# Edits to a minibinder against ErpA

The target is the iron-sulfur cluster insertion protein ErpA from Alphaproteobacteria.

Target sequence: MTQENNISISKIAADKIKNIIASENKDSMLKISVLGGGCAGFSYKFDLVSNTEKGDIVIEGYGAKVIIDEISVPYIQGSIIDYKNDLIGQSFEIKNPNATSECGCGTSFSM

Starting binder sequence: NSYAERAADIAIHMAKNNIDKAQAYLDFLKKSGKIGKSGDFKEALKKKKDKQPKKVQKLLDKYLS

Folding the sequences together gives this model.
Amino acid sequence: MTQENNISISKIAADKIKNIIASENKDSMLKISVLGGGCAGFSYKFDLVSNTEKGDIVIEGYGAKVIIDEISVPYIQGSIIDYKNDLIGQSFEIKNPNATSECGCGTSFSM
Amino acid sequence: NSYAERAADIAIHMAKNNIDKAQAYLDFLKKSGKIGKSGDFKEALKKKKDKQPKKVQKLLDKYLS
């Protein structure tokens, strides 16, 4: 695969990321990782990190930065990093058009 | 888990659920140069291969050859 920047951030998610960074540690960035190995499928892990690692990609949108490690990129390719704020709750959401064949691709990490 | 072992776990999990996506993932990592050329990733796959279904083993054998 040679398409490594088809990942975007919604305005709502970017604003939330900036608020989190401002309240926690201004020098950090949100990192998204895909975890595998369970019967339930894949899950997304959201971390605040201070540095990128070799192979990480950085996507930017609306003044926010998100880091995705290299091995997670194919799972997130073509997705929109979004933030869901509705009656059920508030969480980051990965809107992945390719996720329908693999359970758990829409799993959000709650705090 | 090391980064290479995490990549191996992801690839194997993909292969159990969708062999075509796992093949695409392995092809992606091969082109990366960083993971695909890493002896650590290939060794992690070799360590985990024998416990997997035959379908997964065949995919991993193809990649490792």

However plausible they seem, all structures and binding effects described here are computed, not measured.

## Trial 1: Y3N, Y25L

Together, Y3N and Y25L are predicted to diminish binding. In the starting binder, Tyr3 on helix 1 and Tyr25 on helix 2 both rest against target Ile71 and hydrogen-bond to its backbone. Asparagine is much shorter than tyrosine and leucine has no hydroxyl, so this hold probably loosens, although the variant cannot be placed reliably on the target.

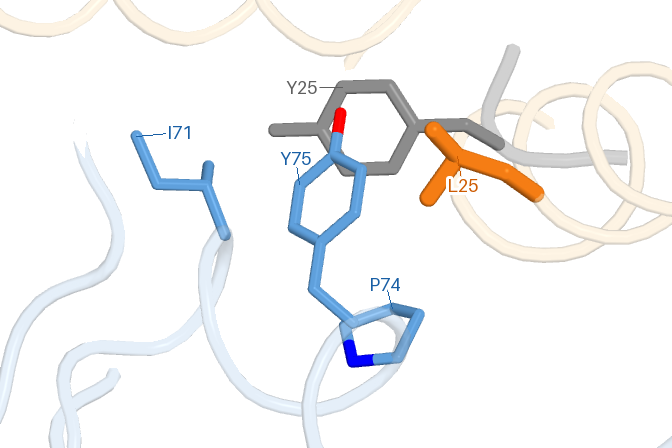
Y25L is shown with the old side chain in gray, the new one in orange and target Ile71, Pro74 and Tyr75 in blue. Here and below, any dashes link polar atoms that lie close in one sampled model; some don't hold up in repeat predictions, and the text doesn't count them.

## Trial 2: Y3V, I10P, S32E

The variant with Y3V, I10P and S32E scores below the starting design. Its binding geometry is uncertain, but each edit has a plausible cost. Valine cannot make the side-chain hydrogen bonds of binder Tyr3. Proline may distort helix 1 where Ile10 meets target Val34, Ile71 and Tyr75. Glutamate puts a negative charge where the binder's loop residue Ser32 bonds to target Glu70.

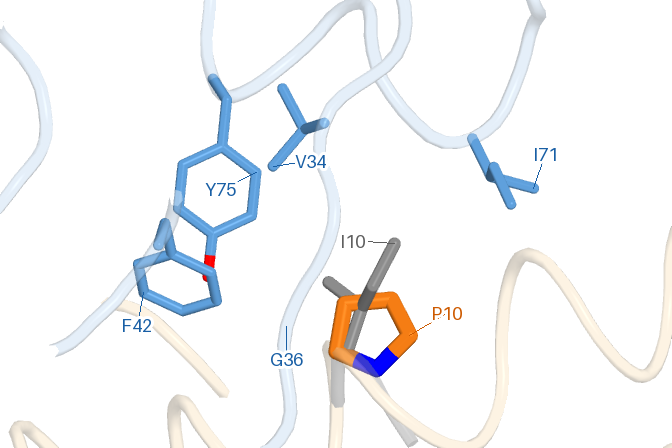
I10P is laid onto the earlier design's pose, near target Val34, Phe42, Ile71 and Tyr75.

## Trial 3: Y3N, I10R, Y25M, F28I

With Y3N, I10R, Y25M and F28I, predicted binding is weaker. The edits remove aromatic rings lining the target from Asp69 to Pro74 and introduce a charge at a hydrophobic contact. Either could hurt, and no dependable model of the complex distinguishes them.

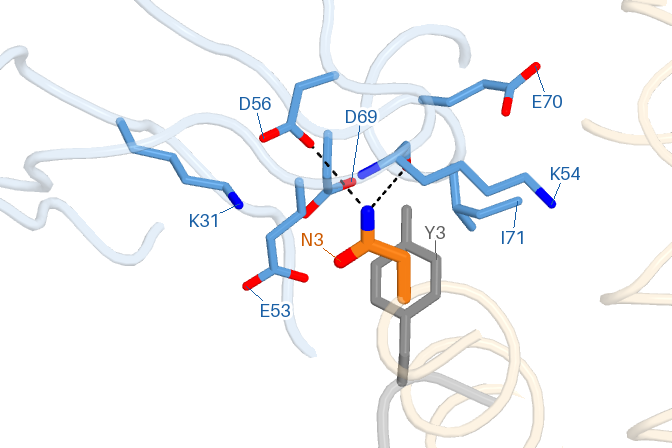
Y3N appears with target residues including Asp69, Glu70 and Ile71.

## Trial 4: K21L, F28L, I35A

Combining K21L, F28L and I35A is predicted to diminish binding. Originally, binder Lys21 bonds to the backbone of target Asn98, binder Phe28 covers target Glu70 and Pro74, and binder Ile35 touches target Ile71. The new contacts are unresolved, but smaller side chains at 28 and 35 may leave this surface less covered.

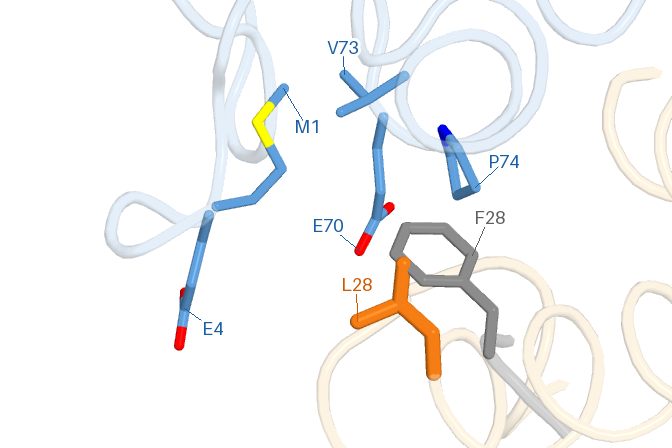
F28L is drawn with target residues including Glu70, Val73 and Pro74.

## Trial 5: M14W, Y25L, F28L, I35A

The set M14W, Y25L, F28L and I35A scores below the starting design, which remains the best design so far. Tryptophan may crowd the spot where binder Met14 meets target Phe42 and Tyr75, while the other edits remove bulk near target Ile71 and Pro74. Without a trustworthy placement, this is conjecture.

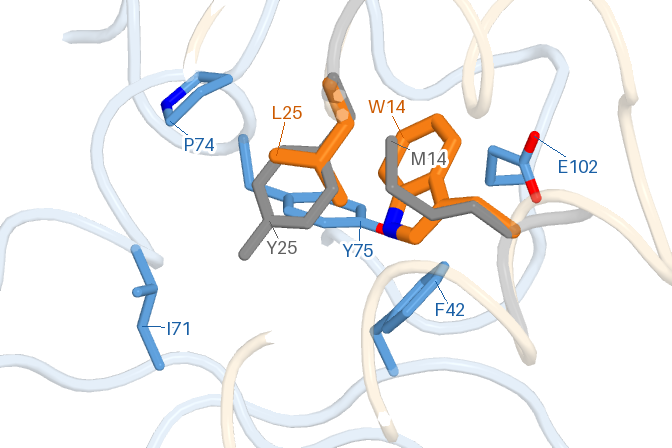
M14W and Y25L are laid onto the earlier design's pose, near target Phe42, Ile71, Pro74 and Tyr75.

## Trial 6: I10L, H13E, K34Y

With I10L, H13E and K34Y, predicted binding is far stronger, and all three edits carry forward. Binder Leu10 keeps isoleucine's contacts, reaches target Leu35 and Phe42 as well, and bonds through its backbone to target Tyr75. Leucine branches farther from the backbone, which may suit both the helix and this hydrophobic patch.

On helix 3, Tyr34 lies against target Ile71, whereas lysine only grazed the target. Binder Glu13 stays on target Gly41 and Phe42 but loses histidine's contacts with target Gly37 and Gly38. Better packing is a likely explanation, though no edit is tested alone.

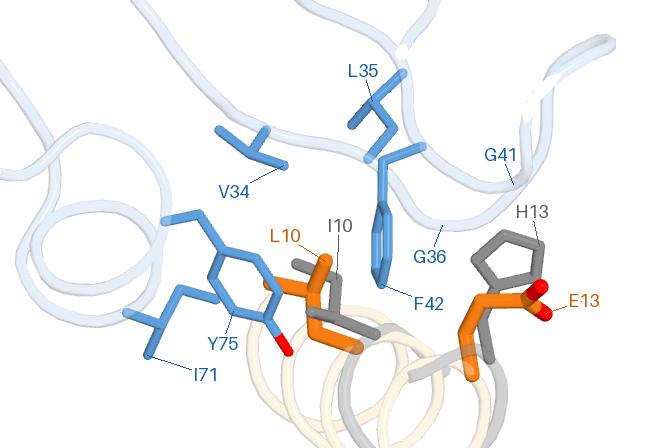
I10L and H13E are shown with target Val34, Leu35, Gly41, Phe42, Ile71 and Tyr75.

## Trial 7: Y3H, R6Y, N17Q, F28N

The variant carrying Y3H, R6Y, N17Q and F28N scores far below the best design so far. Binder His3 only brushes the target, and Asn28 loses phenylalanine's contact with target Glu70 and Pro74. Binder Tyr6 replaces arginine's salt bridge to target Asp69 with a hydrogen bond. Binder Gln17 gains bonds to the backbone of target Ala40 and Met111, but these apparently cannot offset the lost packing and charge pairing.

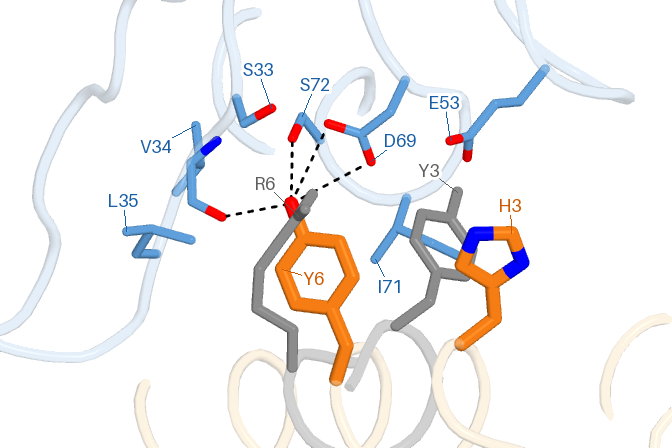
R6Y and Y3H appear with target Val34, Glu53, Asp69, Ile71 and Ser72.

## Trial 8: N1S, N17I, F28W, S32R

N1S, N17I, F28W and S32R are jointly predicted to boost binding, and all are kept. Binder Ile17 settles on target Phe42, which asparagine scarcely reached. The larger ring of binder Trp28 spans target Ile71 as well as Glu70 and Pro74, and binder Arg32 turns a hydrogen bond with Glu70 into a salt bridge. Any of these could contribute, while binder Ser1 makes no lasting contact. Binder Tyr3 also trades its bonds to the target backbone for bonds to target Lys31 and Asp56.

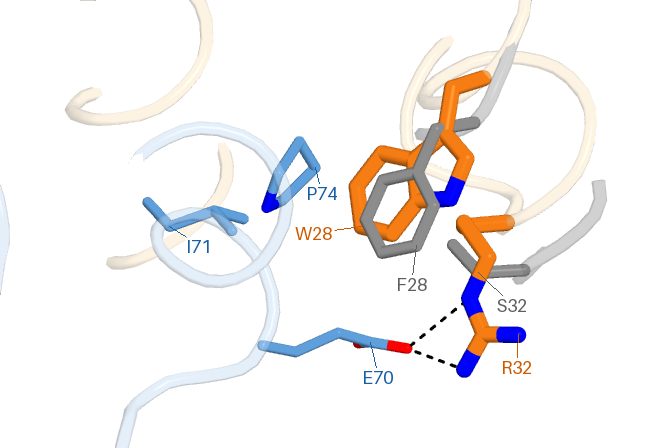
F28W and S32R are drawn beside target Glu70, Ile71 and Pro74.

## Trial 9: K42L, S65N

K42L and S65N leave predicted binding essentially unchanged and are not kept. Neither position, on helix 4 and at the binder's C-terminus respectively, steadily contacts the target before or after.

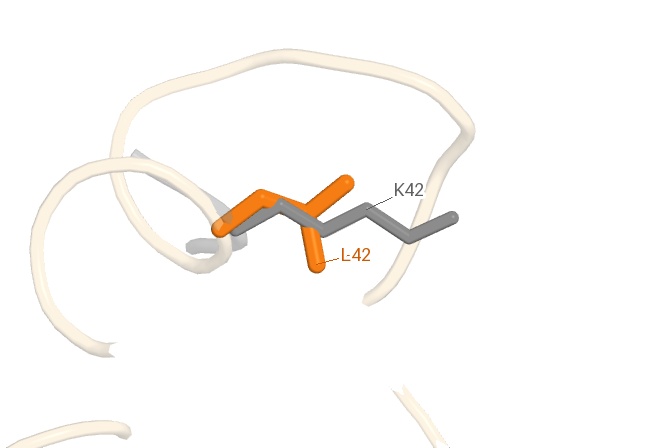
K42L is shown with no target residue close enough to draw.

## Trial 10: A7V, Y34M

After A7V and Y34M, predicted binding is far weaker. Binder Met34 still touches target Glu70 and Ile71 but loses tyrosine's hydrogen bond to Glu70. Binder Val7 meets Ile71 as alanine did, and binder Tyr3 loses its bonds to target Lys31 and Asp56. The missing hydroxyl may matter, or valine may be too bulky for its place on helix 1.

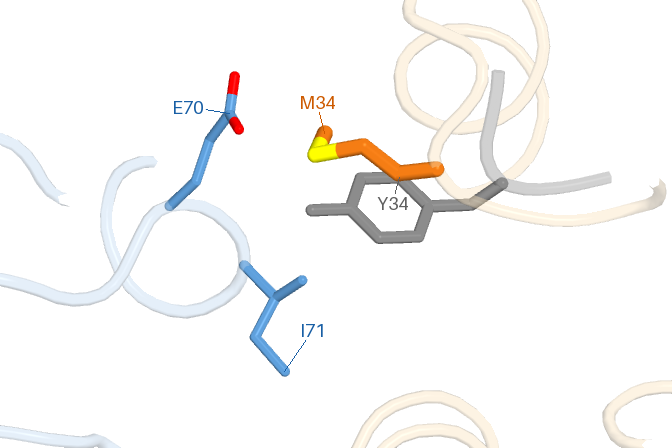
Y34M appears beside target Glu70 and Ile71.

## Trial 11: L10I, I17N, R32S, Y34K

The reversions L10I, I17N, R32S and Y34K are predicted to diminish binding sharply. They replace binder side chains that engage target Phe42 (Leu10, Ile17) and target Glu70 (Arg32, Tyr34). The resulting arrangement is uncertain, but both regions plausibly suffer at once.

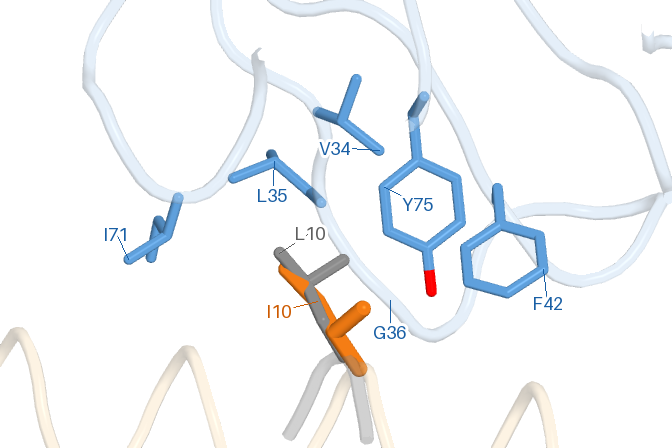
L10I is shown with target Val34, Leu35, Phe42, Ile71 and Tyr75.

## Trial 12: L10F, Y25Q, Y34F

With L10F, Y25Q and Y34F, the binder scores far below the best design so far. No reliable complex emerges to show why. Binder Phe10 may overfill leucine's site, Gln25 lacks the ring that rests on target Pro74 and Tyr75, and Phe34 lacks the hydroxyl for bonding to target Glu70.

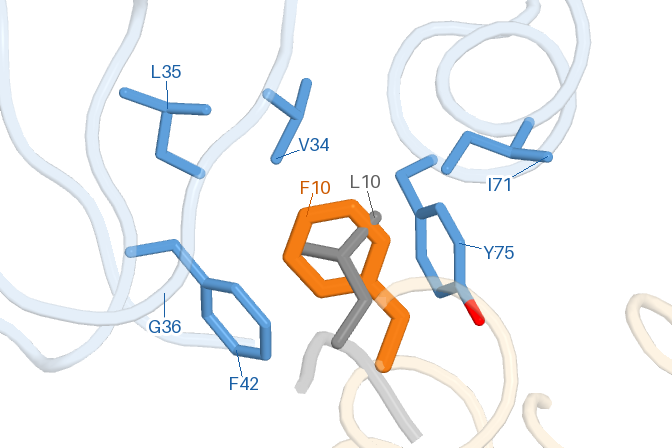
L10F is drawn among target Val34, Leu35, Phe42, Ile71 and Tyr75.

## Trial 13: K46R, S65N

The pair K46R and S65N scores about level with the best design so far and is not carried forward. The helix 4 edit preserves the positive charge, and neither position has a stable target contact in either design.

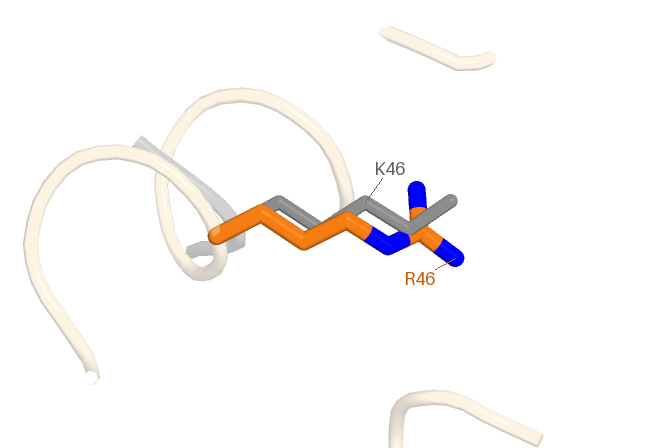
K46R appears with no target residue near enough to draw.

## Trial 14: K37E, G39P

K37E and G39P are predicted to boost binding, and both are kept. Neither position steadily touches the target before or after, so direct contacts do not explain the gain. Proline early in helix 4 might stiffen the binder, or the charge reversal on helix 3 might stabilize it. Elsewhere, binder Tyr3 switches back to bonding with the backbone of target Glu70 and Ile71.

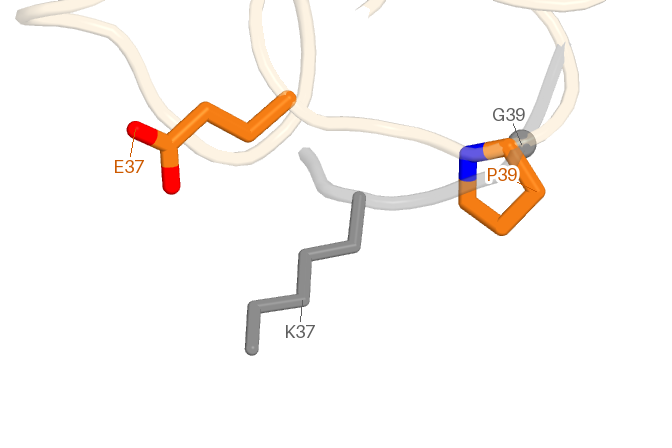
K37E and G39P are shown with the old binder laid onto the new pose and no target residue close enough to draw.

## Trial 15: Y25V, R32A

With Y25V and R32A, predicted binding is weaker. Binder Val25 still contacts target Pro74 and Tyr75 but loses the hydrogen bond to the backbone of target Ile71. Binder Ala32 cannot form the salt bridge to target Glu70, and binder Tyr34 loses its bond to that residue too. These polar contacts seem to supply something that packing does not replace.

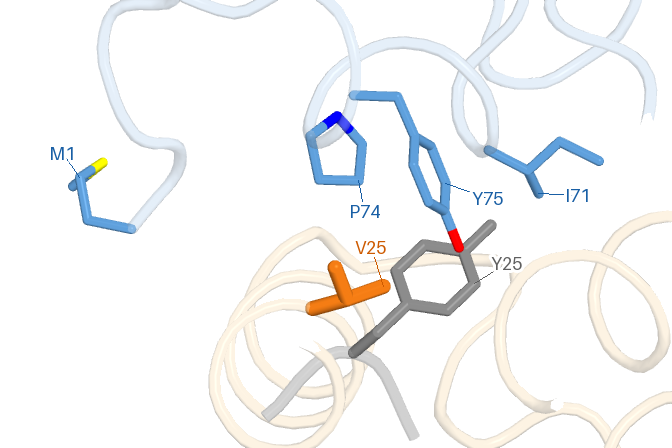
Y25V appears with target Ile71, Pro74 and Tyr75.

## Trial 16: R32S, Y34K

The variant with R32S and Y34K scores below the best design so far. Both positions lose their bonds to target Glu70, and binder Lys34 sits near target Lys54, where like charges probably repel. The drop is smaller than in trial 11, hinting that binder Leu10, Ile17 or both also matter, although the parent designs differ.

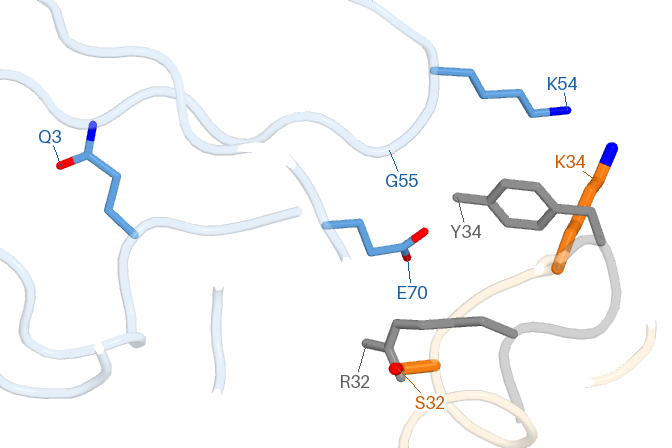
Y34K and R32S are drawn with target Gln3, Lys54, Gly55 and Glu70.

## The final design

The best design overall comes from trial 14 and carries N1S, I10L, H13E, N17I, F28W, S32R, K34Y, K37E and G39P. It scores far above the starting design, and its interface is modelled with confidence.

Final binder sequence: SSYAERAADLAIEMAKINIDKAQAYLDWLKKRGYIGESPDFKEALKKKKDKQPKKVQKLLDKYLS

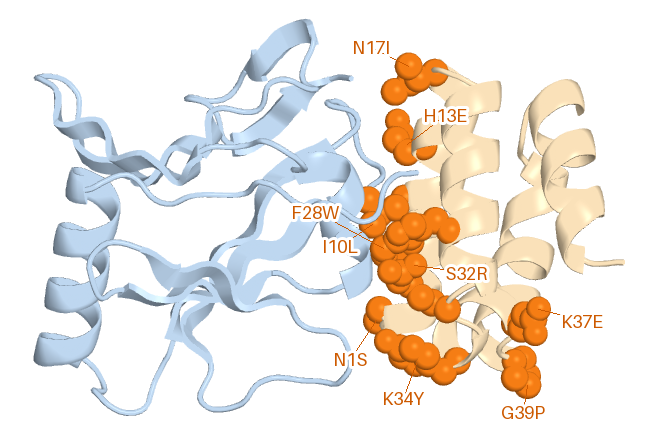
The final complex shows the target in pale blue, the binder in pale orange and side chains that differ from the start as orange spheres.

## What ErpA wants from a binder

The predictions favor hydrophobic coverage of target Phe42, Ile71, Pro74 and Tyr75. On binder helix 1, this comes from a small Ala7, leucine at 10, and nonpolar Met14 and Ile17. Binder Tyr3, Tyr25 and Trp28 add broad rings, and both tyrosines also bond to the target backbone. The target's acidic residues are best met by complementary partners: binder Arg6 for Asp69, and binder Arg32 and Tyr34 for Glu70.

Because every trial combines edits, individual effects remain inferences. The predictions disfavor variants that shrink the aromatics at binder positions 3, 25 or 28, put proline, arginine or phenylalanine at 10, remove the partners of target Glu70, or place lysine beside target Lys54. The edits tried at binder positions 42, 46 and 65 make little difference, while the Glu37 and Pro39 pair is favored despite lying outside the interface.